Student: The site that catches my eye centres on an aspartate, in a loop rich in acidic side chains. The target is a RidA family protein from Pseudomonadota, and the binder is an antibody Fv.

Target: MYTAQIPIDENGDVVAGGIEAQTRQTLDNLKHTLECANVGMDSVLQVMIYVTDRDYLKTVNQVYAEYFEAPYPNRAALVIAGLAREEMLVELVVYAAVP

Starting binder: VH: QVQLPESGPRLVKPSETLSLTCSVSGESIDENSPPHTWIRQHPGKGLEWIGNINSDEIANYSPSLKTRLTISIDTSKNQFYLRLNSATAADTAVYYCARKVDLEDEEEKKKEYETVWGQGTTVTVSS VL: DIVMTQSPLSLPVTPGEPASISCRSSQSVLLLKKYQLLDWYLQKPGQSPQLLIYLASKRASGVPDRFSGSGSGTYFTLKISRVEAEDVGVYYCMQRLQYPRTFGQGTKVEIK

In silico complex, binder last:
Amino acid sequence: MYTAQIPIDENGDVVAGGIEAQTRQTLDNLKHTLECANVGMDSVLQVMIYVTDRDYLKTVNQVYAEYFEAPYPNRAALVIAGLAREEMLVELVVYAAVP
Amino acid sequence: QVQLPESGPRLVKPSETLSLTCSVSGESIDENSPPHTWIRQHPGKGLEWIGNINSDEIANYSPSLKTRLTISIDTSKNQFYLRLNSATAADTAVYYCARKVDLEDEEEKKKEYETVWGQGTTVTVSS
Amino acid sequence: DIVMTQSPLSLPVTPGEPASISCRSSQSVLLLKKYQLLDWYLQKPGQSPQLLIYLASKRASGVPDRFSGSGSGTYFTLKISRVEAEDVGVYYCMQRLQYPRTFGQGTKVEIK
Repeated sequence: MYTAQIPIDENGDVVAGGIEAQTRQTLDNLKHTLECANVGMDSVLQVMIYVTDRDYLKTVNQVYAEYFEAPYPNRAALVIAGLAREEMLVELVVYAAVP
Repeated sequence: QVQLPESGPRLVKPSETLSLTCSVSGESIDENSPPHTWIRQHPGKGLEWIGNINSDEIANYSPSLKTRLTISIDTSKNQFYLRLNSATAADTAVYYCARKVDLEDEEEKKKEYETVWGQGTTVTVSS
Repeated sequence: DIVMTQSPLSLPVTPGEPASISCRSSQSVLLLKKYQLLDWYLQKPGQSPQLLIYLASKRASGVPDRFSGSGSGTYFTLKISRVEAEDVGVYYCMQRLQYPRTFGQGTKVEIK
């Protein structure tokens, strides 16, 4: 299972509250997507983290740690010039094992 | 209930700055508030999105106006502002402020989408 | 910029009859194969705009069920099953996928 997760609410709007709120929403959206596939966060194999500013990585890492336990998925983090929607500060591309 | 009255001068001379205030009542602006938006409507014409600002003071502007446009927010006064420099007759319009209002549906645990608009304020740019 | 094109621009109606308004976008407004980021507004004479439909098909709070929205991608329709006198005004579609947000030109609905 491959999925891209972005910091949007149920109405398709990028959430307010800066990088912390956007990261939390993105991870909550991931958790929901996995639940709809009848798996949990422990099924995640790899996470690619895209941020628009290097200064965001500390906050992203702090929030990210709340959602995963050992053994952790493979991970890479990249700083990029921008994301598809201008309000977005973070995006996750996630690979998960499904039955 | 949230209300968004607009205020400011009704007449602006060409080359001067068009300045408007939107006062937010019924709720406080905080870090979780949705973006606050300016929209205008030229006489006899349709709606034009101008720009918005979030509670982190990050603004987004219409490309056609962005070189002249500043949108700002003052959370302590519960207000946000429009400043359009070098006004011309083409800026004559009714100006609205608007924002999203989130309503939770507890049965479905979803946010419902609704918007609130001010009454609009007419600005004329004329000699 | 995503260009939104409405048809018709003027729609005279008889009360009790159905009405249909179309909106076409210059590119898809579909996000994540799920969210049709297309909303409909009504501006009644002398009033501020009000939200009617969001996400292409969901009615805003207090909107009568005679209003319905449908469509996907680049083509959307607002329908009024039985027009009432209070439904007169200018109807706008708007996309909220990208900045700048963009509106259609408006469709003026009036009693003939």

How does that aspartate, D13, meet the antibody?

Tutor: It forms salt bridges with H:K100 and L:R96. H: and L: mark the heavy and light chains, each numbered sequentially, and unprefixed residues are the target's. Nearby, CDR-L1 covers I6 and I8, while CDR-L3 reaches the loop from R85 to E87. All structures and outcomes here are computational predictions, not measured in any assay.

Student: Each step starts from the best design so far, the baseline. What does H:N60->V + H:D102->N do?

Tutor: The modelled interface improves, and both substitutions are carried forward. In CDR-H2, valine packs against E86, which asparagine only grazed, and H:I58 settles against E86 and E87. In CDR-H3, the amide removes a negative charge near D9, plausibly easing repulsion. Some light-chain packing is lost, and neither substitution can be credited alone.

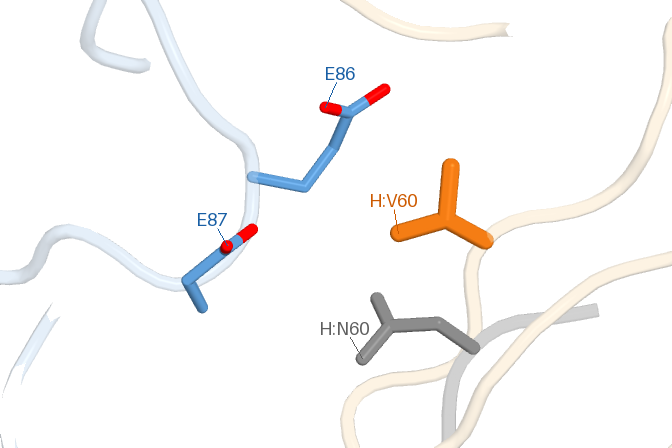
H:N60->V beside E86 and E87, with the old side chain gray, the new one orange and target residues blue. Here and below, any dashes link polar atoms that lie close in one sampled model; the text counts only contacts that most of the models share.

Student: What about H:S33->D + H:D56->L + L:L31->Q + L:K34->S?

Tutor: It ranks far worse, with no reliable pose. L:L31 packed against I6, while the others made only glancing contacts. A polar glutamine may suit that hydrophobic patch poorly, though the cause is not isolated.

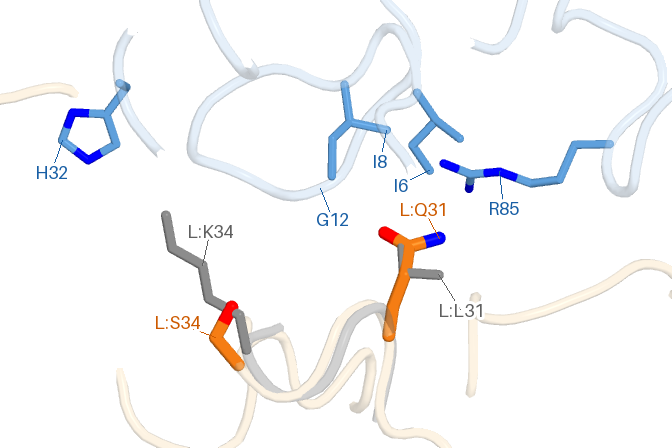
L:L31->Q and L:K34->S, with I6, I8 and H32 of the target.

Student: And H:I58->T + L:R101->Y?

Tutor: Predicted binding is reduced. Tyrosine in CDR-L3 replaces a like-charge encounter with R85 by a hydrogen bond, which looks helpful. But the smaller threonine loses isoleucine's packing on E86 and E87, and that may cost more.

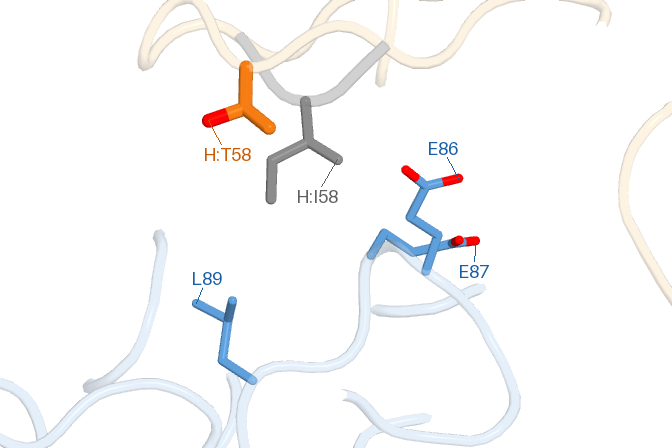
H:I58->T near E86, E87 and L89.

Student: How does H:I58->K + H:Y113->P fare?

Tutor: The modelled interface deteriorates sharply, and the binder cannot be placed with confidence. Lysine might seem to suit the glutamates, but it replaces branched hydrophobic packing. Proline removes a tyrosine that lay against N11 and hydrogen-bonded to D13, and it may also distort CDR-H3.

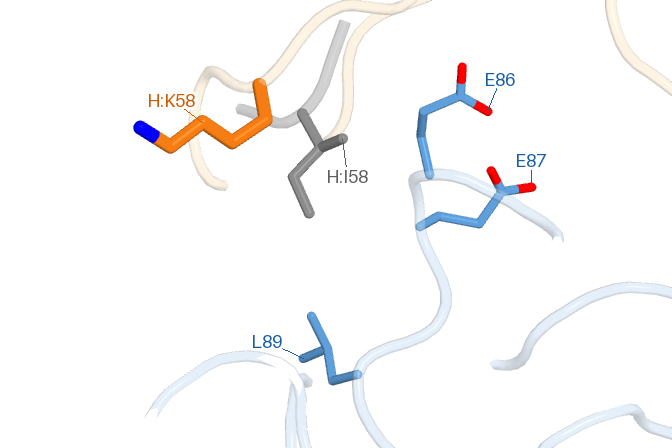
H:I58->K laid onto the earlier pose, near E86, E87 and L89.

Student: Suppose we take H:I58->A + L:L97->A.

Tutor: That underperforms in silico. H:A58 makes no lasting contact, H:V60 leaves E86, and the backbone hydrogen bond from L:97 to R85 fades. L:R101 gains a salt bridge with E87, apparently too little to compensate.

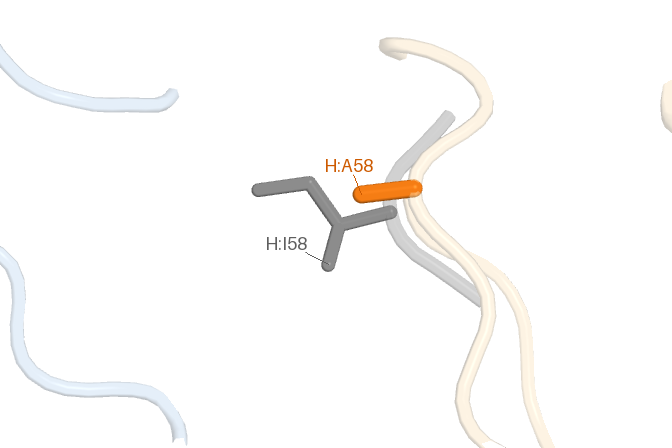
H:I58->A, with the old binder laid onto the new pose and no target residue close enough to draw.

Student: What happens with L:Y35->Q + L:R96->D?

Tutor: Predicted binding falls steeply, and no credible pose emerges. L:R96 paired with D13 and hydrogen-bonded to the N11 backbone, so an aspartate there would probably repel its former partner. The L:Y35 ring that covered I8 is gone too.

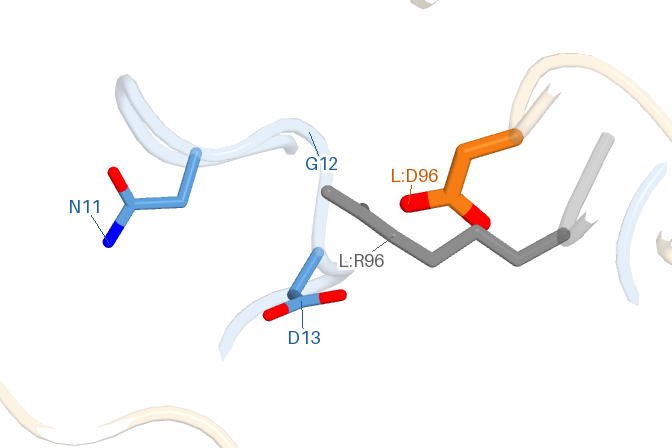
L:R96->D with N11, G12 and D13.

Student: Then H:N32->L + H:V60->N + H:K111->N + L:L55->N?

Tutor: It ranks much worse and yields no dependable pose. H:V60 packed on E86 and L:L55 on N11, and both become polar; the other positions only brushed the target. The starting design also had asparagine at H:60, so that reversal alone is an unlikely explanation.

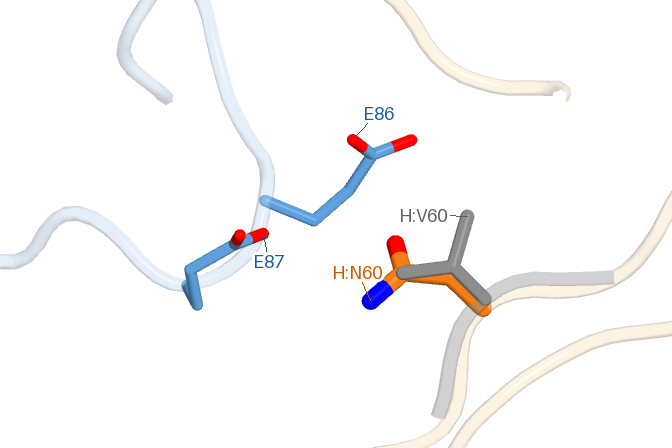
H:V60->N laid onto the earlier pose, beside E86 and E87.

Student: What of H:K100->L + H:K111->D + L:L32->F + L:Y54->Q?

Tutor: The modelled interface deteriorates badly, leaving the pose uncertain. Leucine cannot keep the salt bridges from H:K100 to D9 and D13, and H:D111 would bring negative charge toward E10. Those are plausible causes, but the leucine against I6 and a framework tyrosine near N11 change as well.

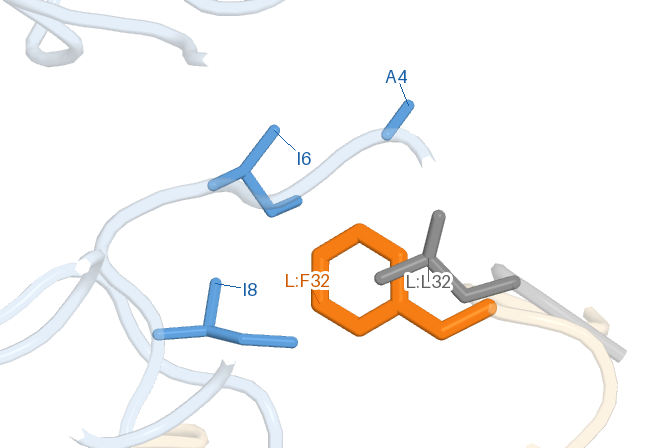
L:L32->F laid onto the earlier pose, with A4, I6 and I8.

Student: And H:N32->I + H:D56->K + H:V60->A + H:Y113->G?

Tutor: This underperforms by a wide margin in silico, without a trustworthy pose. Alanine trims the side chain against E86, and glycine removes the one that met N11 and D13. The other substitutions alter light contacts along A16 to G18, so blame is hard to assign.

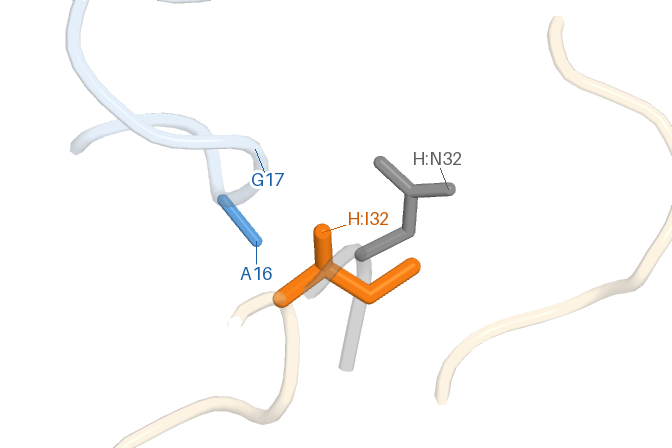
H:N32->I beside A16 and G17.

Student: How about L:L31->A + L:Y54->Q?

Tutor: Predicted binding is greatly reduced, and the pose is unresolved. Alanine probably falls short of I6, which would fit the earlier result with glutamine at L:31. Still, L:Y54 may support the neighbouring loops despite hardly meeting N11, and its replacement has now appeared twice in large losses.

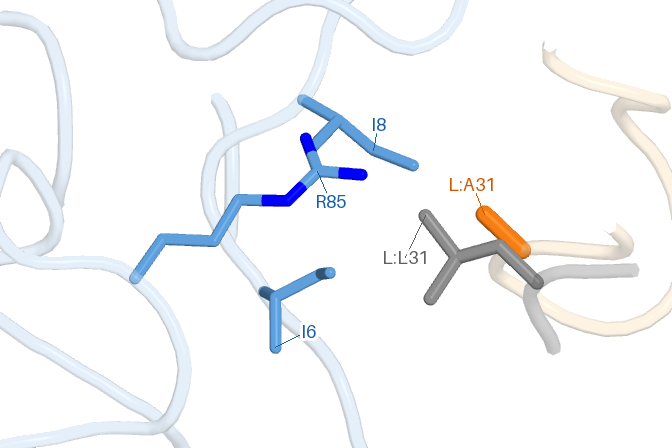
L:L31->A laid onto the earlier pose, with I6, I8 and R85.

Student: What comes of H:N54->S + H:Y113->F?

Tutor: It ranks worse. Phenylalanine still packs on N11 but lacks the hydroxyl that bonded to D13. Serine gives up a faint contact with E87, and nearby H:I58 loses its packing on both glutamates. Either region could be responsible.

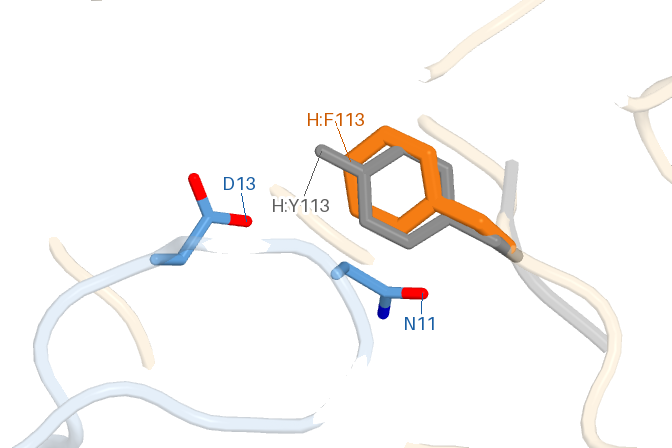
H:Y113->F with N11 and D13.

Student: And with H:N32->S + H:K100->V?

Tutor: The modelled interface deteriorates. Serine still skims A16, but the short, uncharged valine loses the salt bridges to D9 and D13, which is the likelier cost. New hydrogen bonds, from H:D56 to the G18 backbone and from H:N102 to N11, do not make up for it.

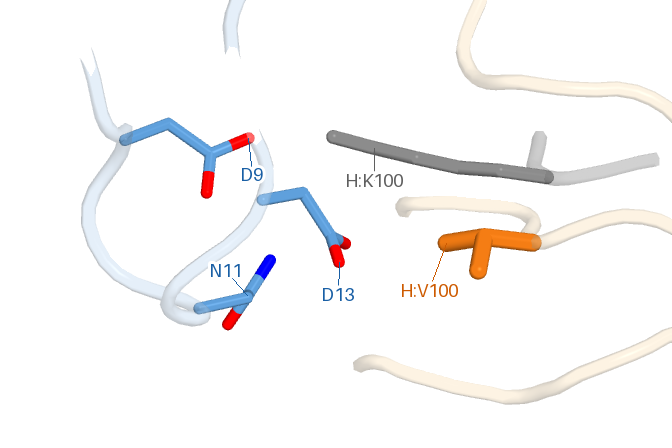
H:K100->V with D9, N11 and D13.

Student: Where does H:Y113->Q + L:Y35->F land?

Tutor: Predicted binding is essentially unchanged, and the baseline stays. Glutamine only grazes N11 and D13, while phenylalanine spreads from I8 across E10, N11 and G12. A gain may offset a loss, or the bond from H:Y113 to D13 may matter little.

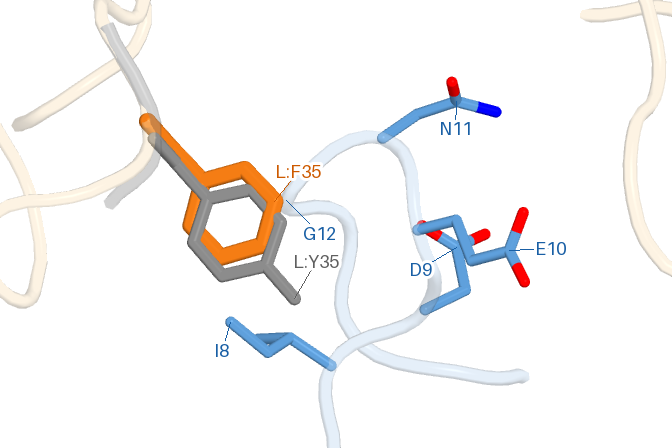
L:Y35->F against the stretch from I8 to G12.

Student: What does L:L97->P + L:Y99->A give?

Tutor: It underperforms in silico. The backbone hydrogen bond to R85 goes, perhaps because proline constrains CDR-L3. Alanine supplies neither the tyrosine's packing on E87 nor its hydrogen bond, and H:I58 also slips off the glutamates.

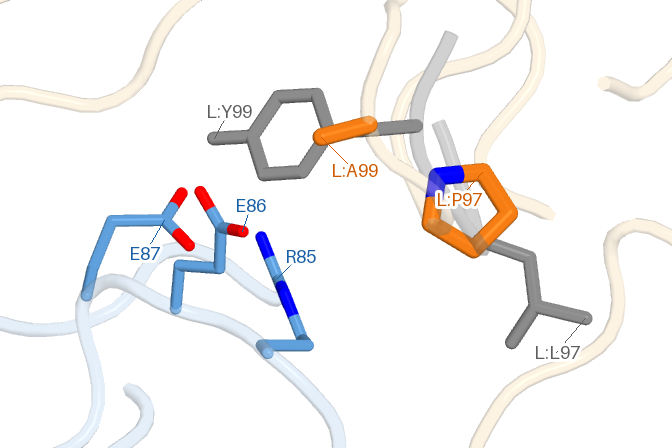
L:L97->P and L:Y99->A with R85, E86 and E87.

Student: How does H:E31->Y + H:K100->L do?

Tutor: It ranks far worse, with no convincing pose. H:E31 bonded to G17 backbone to backbone, which tyrosine could do in principle. Suspicion falls more on H:K100, since every variant lacking that lysine has lost ground, though always alongside other substitutions.

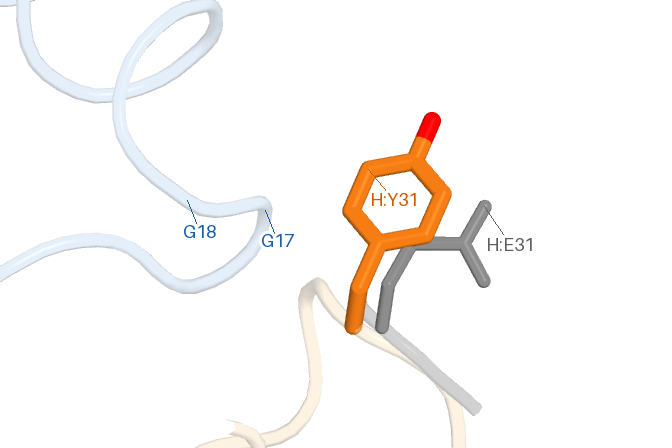
H:E31->Y laid onto the earlier pose, near G17 and G18.

Student: What about H:P35->Y + H:E112->I?

Tutor: Predicted binding is improved, and this becomes the baseline. In CDR-H1, where proline made no stable contact, tyrosine packs on D13 and E87 and hydrogen-bonds to E87 and the V14 backbone. H:D56 now bonds to the backbone of G17 and G18, while H:E31 lets go of G17.

Tyrosine's reach between the target loops is the visible explanation. H:I112 makes no lasting contact, but removing a negative charge near an acidic site could also help.

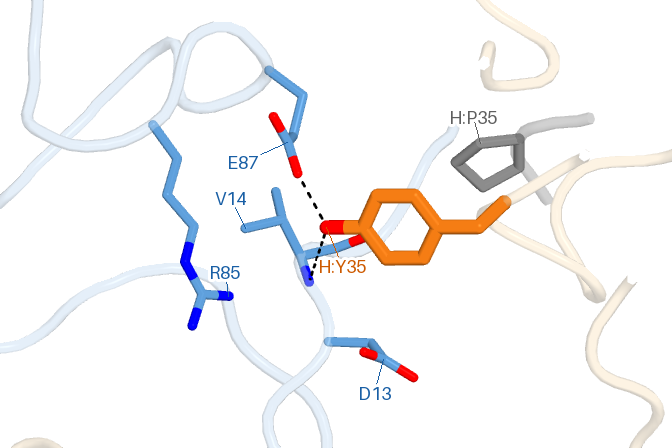
H:P35->Y with D13, V14, R85 and E87.

Student: And H:P34->A + H:K110->R + H:Y113->R + L:L32->Q?

Tutor: It outperforms the baseline in silico, so all these substitutions are kept. H:R113 retains the packing on N11 and adds a salt bridge to D13. L:Q32 still packs on I6, and its amide suits a new hydrogen bond to the A4 backbone.

H:R110 just reaches E10 and N11. H:A34 gives up proline's faint contacts, yet H:N32 now packs and hydrogen-bonds at A16, perhaps because the loop is freer. The individual contributions remain unknown.

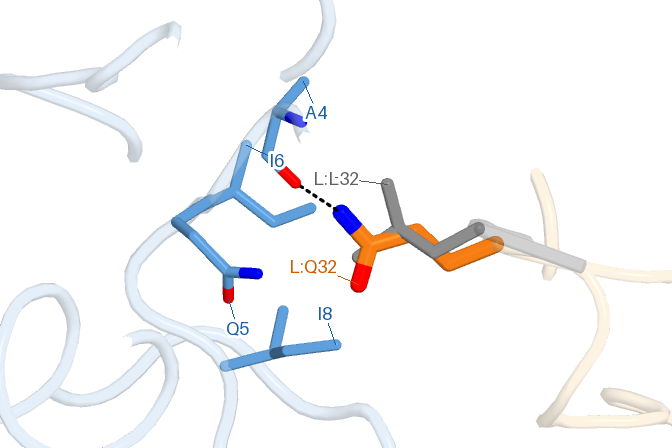
L:L32->Q with A4, Q5, I6 and I8.

Student: What follows from H:D56->Y + H:I112->V + L:L55->I + L:R96->S?

Tutor: The modelled interface deteriorates. Tyrosine packs on G17 but loses aspartate's backbone hydrogen bonds, and serine abandons D13 and the N11 backbone. H:K100 also loses D9, and H:N32 its bonds to A16. The conservative swaps at H:112 and L:55 keep their contacts, so the lost polar interactions look more important, despite some new CDR-H3 contacts.

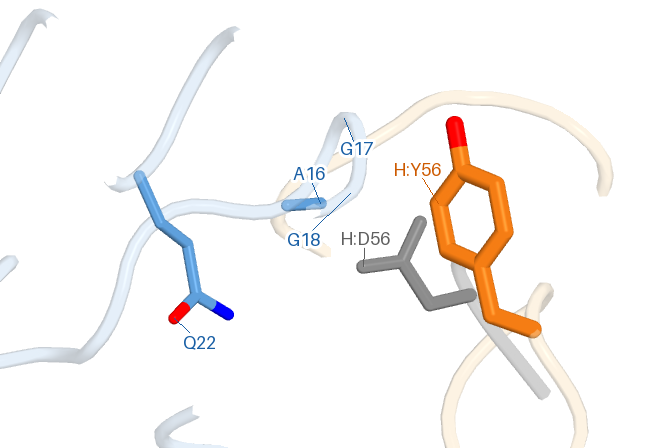
H:D56->Y with A16, G17, G18 and Q22.

Student: Which design comes out best overall?

Tutor: The one combining H:N60->V + H:D102->N, then H:P35->Y + H:E112->I, then H:P34->A + H:K110->R + H:Y113->R + L:L32->Q. It ranks far better than the start, with a confidently predicted interface.

Final binder: VH: QVQLPESGPRLVKPSETLSLTCSVSGESIDENSAYHTWIRQHPGKGLEWIGNINSDEIAVYSPSLKTRLTISIDTSKNQFYLRLNSATAADTAVYYCARKVNLEDEEEKRKIRETVWGQGTTVTVSS VL: DIVMTQSPLSLPVTPGEPASISCRSSQSVLLQKKYQLLDWYLQKPGQSPQLLIYLASKRASGVPDRFSGSGSGTYFTLKISRVEAEDVGVYYCMQRLQYPRTFGQGTKVEIK

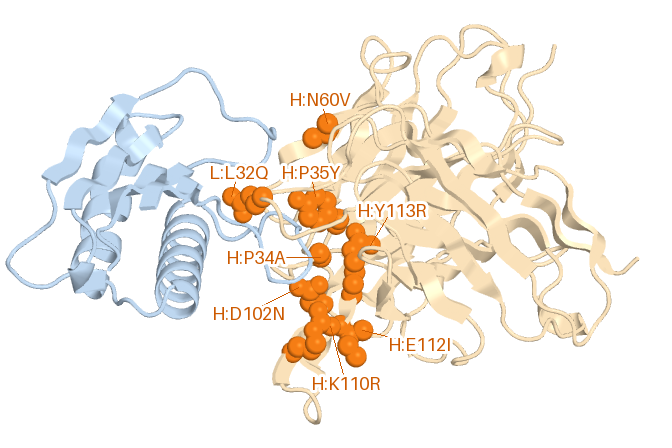
The whole final complex, with the target pale blue, the binder pale orange and side chains that differ from the start as orange spheres.

Student: So what does this target want from a binder?

Tutor: The predictions favor long, positive side chains around D9 and D13, namely H:K100, L:R96 and H:R113, with a neutral amide at H:102. At E86 and E87 they favor branched hydrophobic packing from H:I58 and H:V60, plus tyrosines at H:35 and L:99 that both pack and hydrogen-bond. L:L97 holds R85 through its backbone.

Around I6 and I8, they favor leucine at L:31 and an aromatic ring at L:35, with glutamine at L:32 reaching the A4 backbone. The exposed backbone from A16 to G18 suits the small polar H:N32 and H:D56.

They argue against removing positive charge or adding acids beside D9 and D13, shrinking H:I58 or L:L31, and putting proline at H:113 or L:97. Since the substitutions all came in groups, each preference is an inference about predicted binding.